Student: The target is a DUF3060 domain-containing protein from Mycobacteriaceae: MKWSALAGVLLGLGAGSLGAAASVHAVPGDIHIYGVHETHVLDCNGGTLFINGVNLTIHAMGTCYAVTTQGSQNTVIADTILNDVTVYGYDTTVYYHNGDPLLFDRGRELGMTNRLQRVPA

The starting nanobody, numbered sequentially along its chain, is: EVQLVESGGGLVQPGGSLRLSCAASGVTSSNDVAGWFRQAPGKGREFVATHFNFLSVVRTNYADSVKGRFTISRDNAGNSVYLQMNSLRAEDTAVYYCLFLLFPSGGRPGENEYWGQGTQVTVSS

Backbone model:
Amino acid sequence: MKWSALAGVLLGLGAGSLGAAASVHAVPGDIHIYGVHETHVLDCNGGTLFINGVNLTIHAMGTCYAVTTQGSQNTVIADTILNDVTVYGYDTTVYYHNGDPLLFDRGRELGMTNRLQRVPA
Amino acid sequence: EVQLVESGGGLVQPGGSLRLSCAASGVTSSNDVAGWFRQAPGKGREFVATHFNFLSVVRTNYADSVKGRFTISRDNAGNSVYLQMNSLRAEDTAVYYCLFLLFPSGGRPGENEYWGQGTQVTVSS
Repeated sequence: MKWSALAGVLLGLGAGSLGAAASVHAVPGDIHIYGVHETHVLDCNGGTLFINGVNLTIHAMGTCYAVTTQGSQNTVIADTILNDVTVYGYDTTVYYHNGDPLLFDRGRELGMTNRLQRVPA
Repeated sequence: EVQLVESGGGLVQPGGSLRLSCAASGVTSSNDVAGWFRQAPGKGREFVATHFNFLSVVRTNYADSVKGRFTISRDNAGNSVYLQMNSLRAEDTAVYYCLFLLFPSGGRPGENEYWGQGTQVTVSS
């Protein structure tokens, strides 16, 4: 079975086609990190953060639309996550201070352990 | 295009053994999860075993109900995944599906999930 895709990233803005001027569903920029044993400090600036690695530590400032991780032993500490957190893999931690995202631990569905948790500021 | 073919199912008495195979074609990623799920009549699909490989870090995981009886393995090229099932019980009766979840470099996860058509395992006296 496929995972349910994130519905509508965005789609919904509204309504439809408010004139050509409202090309209105701005697509957030993606940020891709790929590596091993690295530490990154970045600002999501409304985009989606994709992390692909082993033993990465990511400090994500600002507002992330979503956070998605693959691999193992990664740690993401985010300020704000709006839409969702999705983890594929194991021994991965995603902490966030603000937001009410949907949490998808796809690793757990595959028999692996991860930690996705709001942590008050 | 990725295609998965399961084989090795069949009818076996309680206490017997079977070995399932899943051959994948079209796989180009070295980072993936390969695994087995099963579905008994009237029930949801349940996790059985996975083999996780990402950047040369390998881990196997098993459902509690099969630990010590089932073993997942892969061939050297990683294009096939196997499930050795020993000490089979009536409750292991199900359609077994193989899974490959690919993690292409720089790609988006979740859009590279592939399932086989399933192979029936029946454990009955």

Tutor: All structures and binding outcomes here come from computational prediction, not measurement.

Student: What happens on mutating the binder's threonine 50 to arginine and arginine 59 to lysine?

Tutor: The mutant is expected to be a much weaker binder. In the parent, Thr50 touches target Leu110 and hydrogen-bonds to its backbone, while Arg59 rests against target Tyr90. A long arginine may not fit at 50, but the mutant cannot be placed reliably.

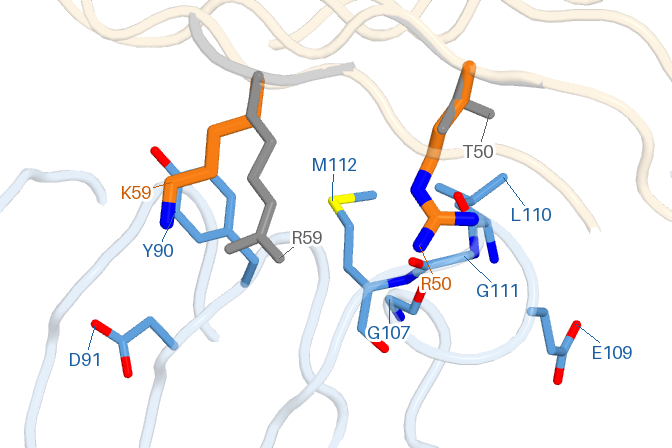
Threonine 50 to arginine and arginine 59 to lysine are overlaid on the parent's pose, with old side chains gray, new ones orange, and target residues, including Tyr90 and Leu110, blue. Throughout, dashed lines are the polar contacts of just the one model drawn; the text goes by what most predictions agree on, which may be fewer bonds.

Student: How about serine 29 to tyrosine, asparagine 53 to lysine, serine 56 to asparagine and leucine 102 to proline?

Tutor: Together they are predicted to be harmless but no improvement, so the parent stays. Only Leu102 even grazes the target, and none of the replacements makes steady contact, although the pose shifts.

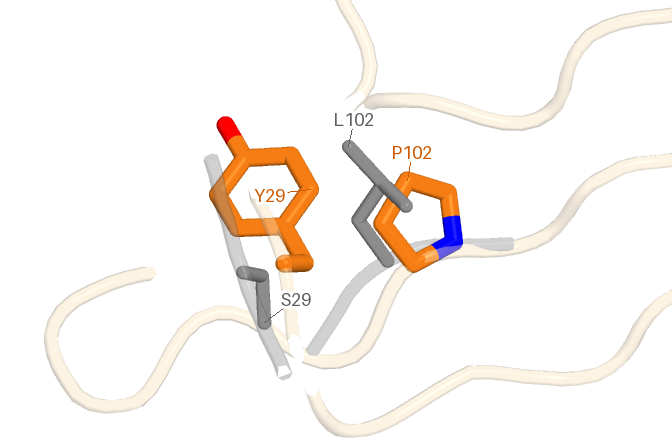
Serine 29 to tyrosine and leucine 102 to proline appear with no target residue nearby.

Student: And arginine 108 to proline with glutamate 113 to arginine?

Tutor: This mutant is superior by the score and becomes the parent. Arg108 has no steady partner, whereas Pro108 lies against the target's His32 and Phe50 rings. Arg113 trades glutamate's salt bridge with target Arg106 for one with target Glu109, and hydrogen-bonds to Arg106's backbone despite their like charges. Either mutation could explain the gain.

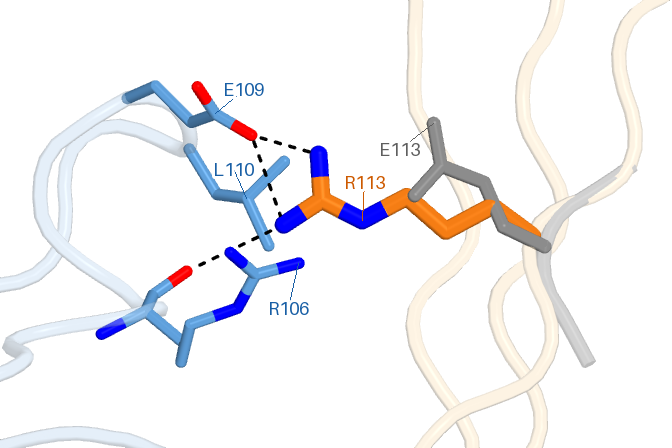
Glutamate 113 to arginine is shown in the new pose beside target Arg106, Glu109 and Leu110.

Student: What of arginine 59 to isoleucine, leucine 99 to aspartate, glycine 107 to asparagine and proline 109 to histidine?

Tutor: They are predicted to be very harmful. The parent's Pro109 nestles among target Phe50, Thr68, Thr69, Gln70 and Tyr88; histidine leaves that patch as the pose shifts. Binder Gly107's backbone hydrogen bond to target Tyr34 also goes. This stretch of the CDR3 loop may need compact residues.

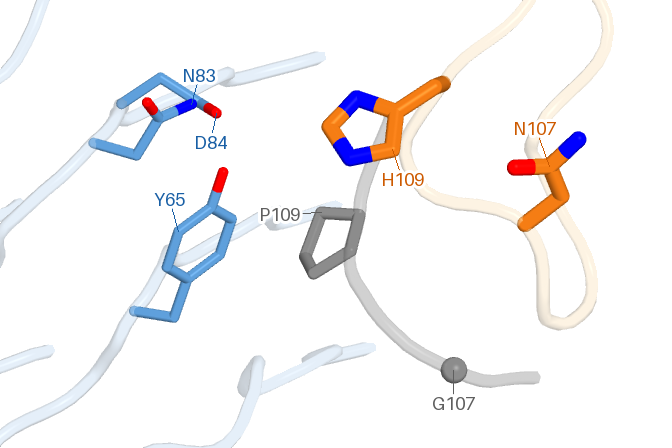
Proline 109 to histidine and glycine 107 to asparagine appear in the mutant's pose with target Tyr65, Asn83 and Asp84.

Student: Phenylalanine 103 to tyrosine and arginine 113 to lysine?

Tutor: That is expected to be a weaker binder. Tyr103 still touches target Gln70 and Tyr88. Lys113 keeps the salt bridge to target Glu109 but loses arginine's packing there and its hydrogen bond to target Arg106's backbone, a plausible cost.

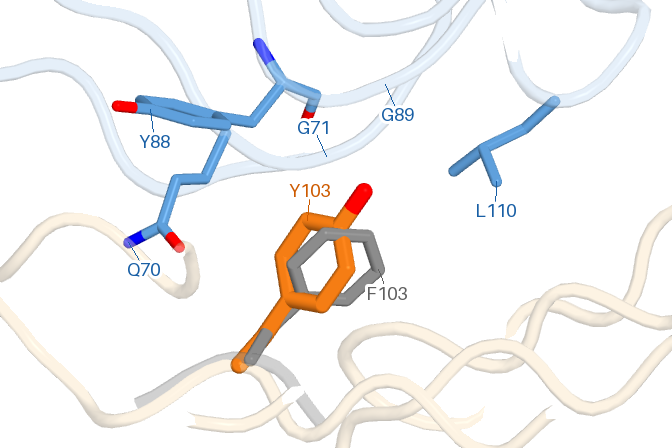
Phenylalanine 103 to tyrosine is shown near target Gln70 and Tyr88.

Student: What about phenylalanine 52 to serine and leucine 101 to arginine?

Tutor: The pair is far inferior by the score, with no dependable pose. The parent's Phe52 covers target Gly71, Ser72, Gly89, Tyr90 and Met112. Serine is probably too small for that, and Arg101 puts a charge where leucine brushes the target's nonpolar Leu110.

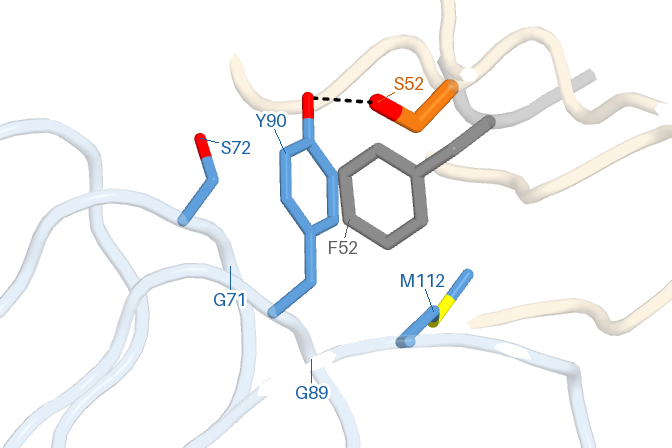
Phenylalanine 52 to serine is shown among target Gly71, Tyr90 and Met112.

Student: Phenylalanine 54 to leucine, leucine 55 to valine, arginine 59 to asparagine and glycine 106 to tyrosine?

Tutor: A much weaker binder is expected, and its placement is uncertain. The parent's Phe54 and Leu55 together cover target Asn52, Gly53, Val54, Gln70 and Gly71. Glycines leave backbone exposed, which may suit a broad ring better than smaller, branched side chains.

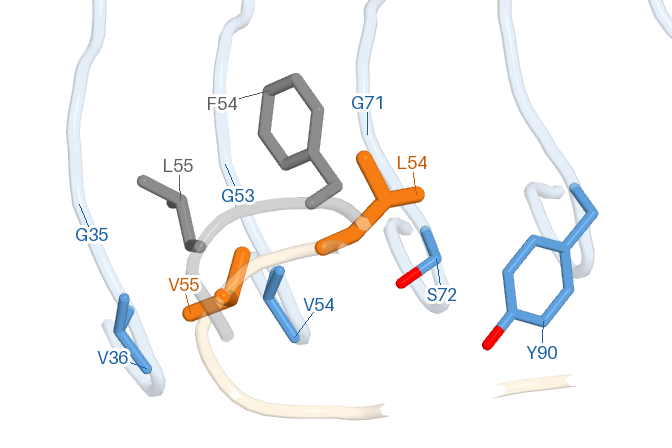
Phenylalanine 54 to leucine and leucine 55 to valine are overlaid on the parent's pose near target Gly53, Val54 and Gly71.

Student: And phenylalanine 52 to tyrosine, phenylalanine 54 to leucine, proline 108 to tyrosine and glutamate 111 to aspartate?

Tutor: This set is predicted to be very harmful. All four parent residues contact the target, including Glu111, which forms a salt bridge with target Arg106. No trustworthy pose emerges, and no single mutation can be blamed.

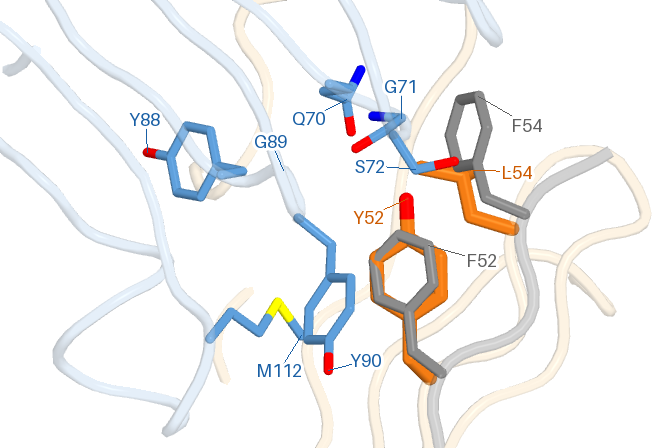
Phenylalanine 52 to tyrosine and phenylalanine 54 to leucine appear with target Gln70, Gly71 and Tyr90.

Student: How do glycine 106 to serine and glutamate 111 to threonine fare?

Tutor: The mutant is inferior by the score. Ser106 loses a faint contact with target Tyr34. Short, neutral Thr111 gives up the salt bridge to target Arg106 and the packing against target Tyr88, probably the greater loss.

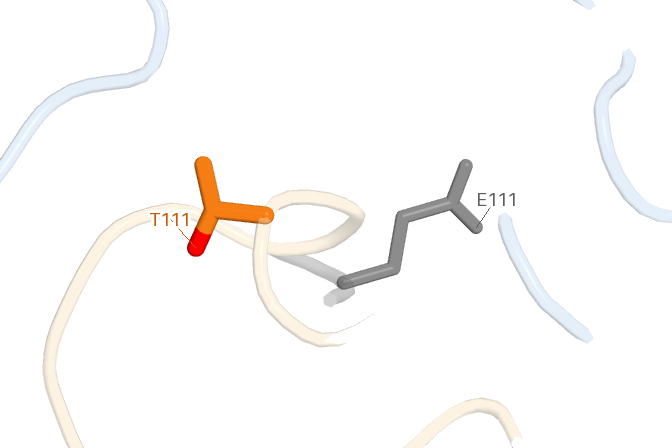
Glutamate 111 to threonine is shown in the mutant's pose, with no target residue close enough to draw.

Student: Phenylalanine 52 to tyrosine with proline 104 to leucine?

Tutor: This is expected to be a stronger binder, and both mutations carry forward. Tyr52 keeps most of the ring's packing and adds a hydrogen bond to target Gly71's backbone. Leu104 retains proline's backbone hydrogen bond to target Gln70. The hydroxyl is a tempting explanation, but it is not isolated, and the earlier Tyr52 mutant suggests that accompanying mutations matter.

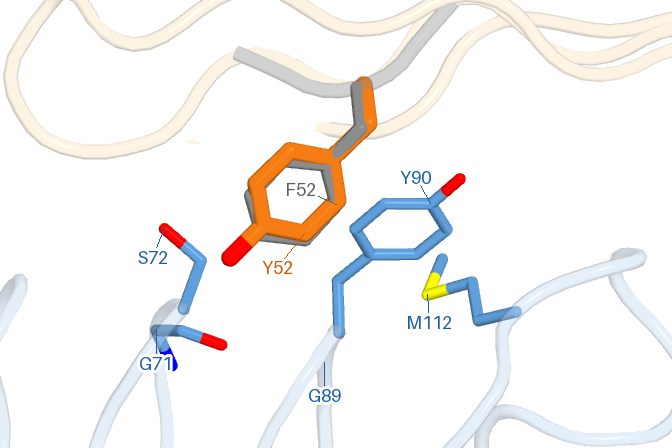
Phenylalanine 52 to tyrosine is shown against target Gly71, Ser72, Tyr90 and Met112.

Student: What of threonine 50 to aspartate, phenylalanine 54 to valine, leucine 104 to phenylalanine and glycine 110 to tyrosine?

Tutor: The result is far inferior by the score and has no reliable pose. Aspartate may be costly where threonine meets the target's nonpolar Leu110, and valine probably cannot replace the ring over target Gly53, Gln70 and Gly71.

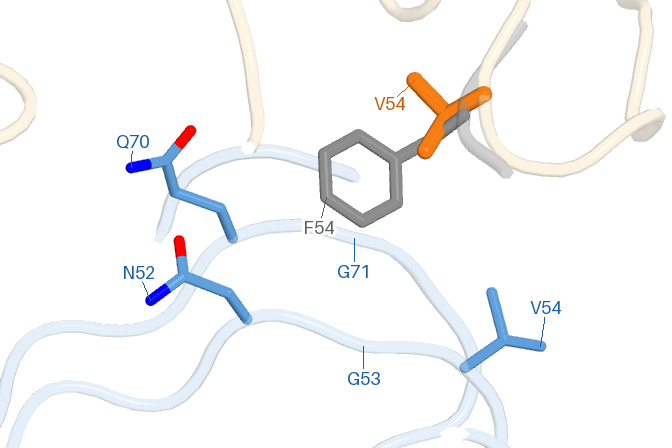
Phenylalanine 54 to valine appears beside target Gly53, Gln70 and Gly71.

Student: Leucine 55 to asparagine, glycine 107 to phenylalanine, proline 109 to phenylalanine and glutamate 111 to methionine?

Tutor: Together they are predicted to be very harmful. Both new rings find contacts, including target Phe50, but binder Pro108 loses its own. Met111 cannot form the salt bridge to target Arg106, and Asn55 only skims target Val54. Added aromatic surface apparently fails to compensate.

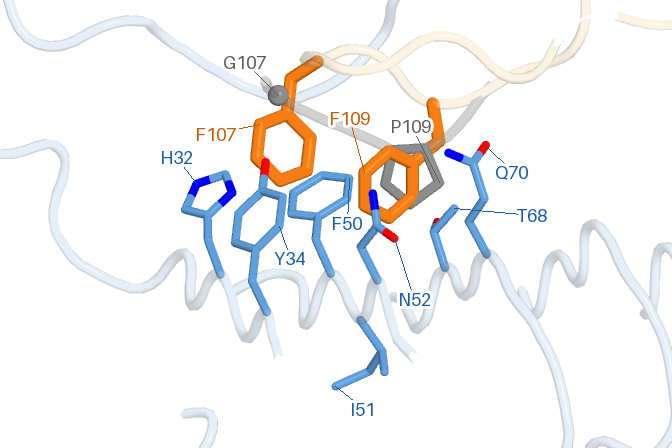
Proline 109 to phenylalanine and glycine 107 to phenylalanine are shown with target His32, Tyr34 and Phe50.

Student: And glutamate 111 to glycine with arginine 113 to aspartate?

Tutor: That is expected to be a much weaker binder. Asp113 pairs with target Arg106, but the bridge to target Glu109 disappears, and binder Gly111 has no steady contact. The target's neighboring opposite charges seem to prefer a partner each.

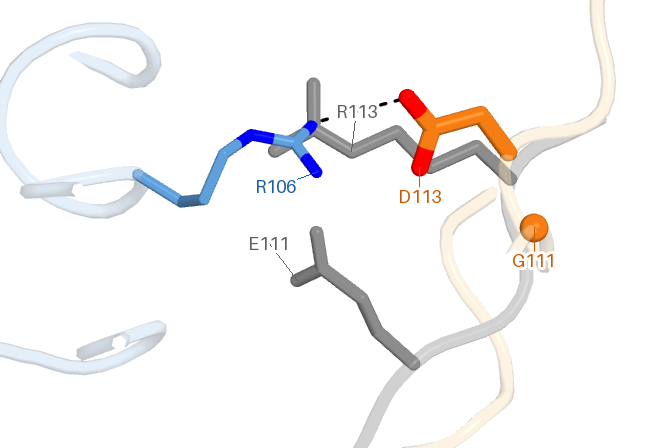
Arginine 113 to aspartate and glutamate 111 to glycine appear in the mutant's pose with target Arg106.

Student: Alanine 34 to methionine, phenylalanine 103 to methionine, serine 105 to threonine and glycine 110 to methionine?

Tutor: The combination is predicted to be helpful and becomes the parent. Unlike serine, Thr105 settles against target Tyr34 and Asn52, and binder Gly107 and Pro109 also engage Asn52. The methionines add no evident contacts, and binder Tyr52 loses its hydrogen bond. A closer fit around target Asn52 may be responsible, though no mutation is isolated.

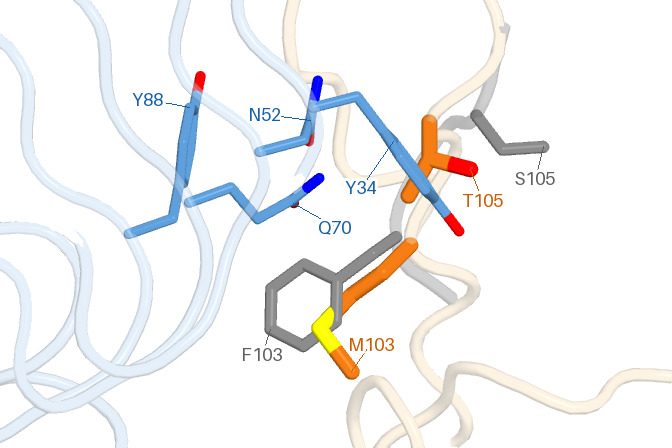
Serine 105 to threonine and phenylalanine 103 to methionine are shown with target Tyr34, Asn52, Gln70 and Tyr88.

Student: What about tyrosine 52 to tryptophan and methionine 110 to leucine?

Tutor: This mutant is far inferior by the score. Trp52 still touches target Gly89, Tyr90 and Met112, and binder Leu110 grazes target Gln70 as methionine does. The contacts do not explain so large a drop.

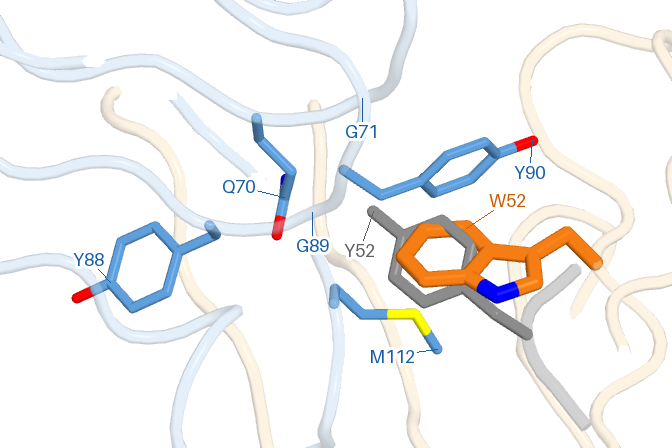
Tyrosine 52 to tryptophan is shown near target Gly89, Tyr90 and Met112.

Student: Which design is best overall?

Tutor: The current parent, expected to be a much stronger binder than the start. It carries Met34, Tyr52, Met103, Leu104, Thr105, Pro108, Met110 and Arg113: EVQLVESGGGLVQPGGSLRLSCAASGVTSSNDVMGWFRQAPGKGREFVATHYNFLSVVRTNYADSVKGRFTISRDNAGNSVYLQMNSLRAEDTAVYYCLFLLMLTGGPPMENRYWGQGTQVTVSS

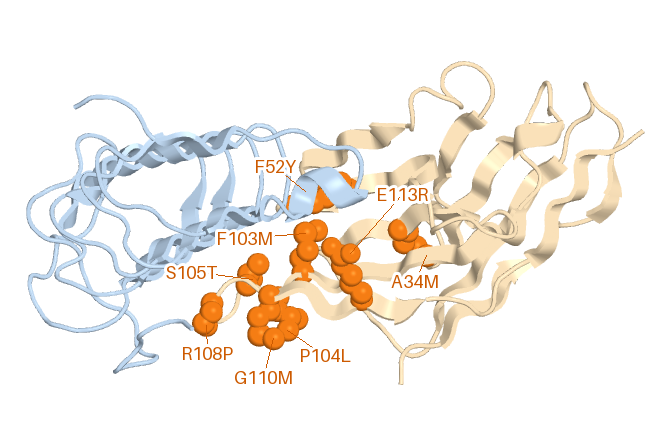
The final complex shows the target in pale blue and the binder in pale orange, with side chains that differ from the start as orange spheres.

Student: So what does this target want from a binder?

Tutor: The predictions favor binder Phe37, Phe47 and a small, neutral Thr50 around target Leu110. In CDR2, they favor tyrosine or phenylalanine at 52 against target Tyr90 and Met112, with Phe54 and Leu55 over the target's exposed glycines and Val54. In CDR3, they favor compact Thr105, Gly107, Pro108 and Pro109 around target Phe50 and Asn52, an acidic Glu111 near target Tyr88 and Arg106, and Arg113 facing target Glu109.

Since the mutations come in groups, the cautions are inferences: avoid charge at binder position 50, serine or tryptophan at 52, shrinking 54, large rings at 107 to 109, and giving up Glu111 or Arg113.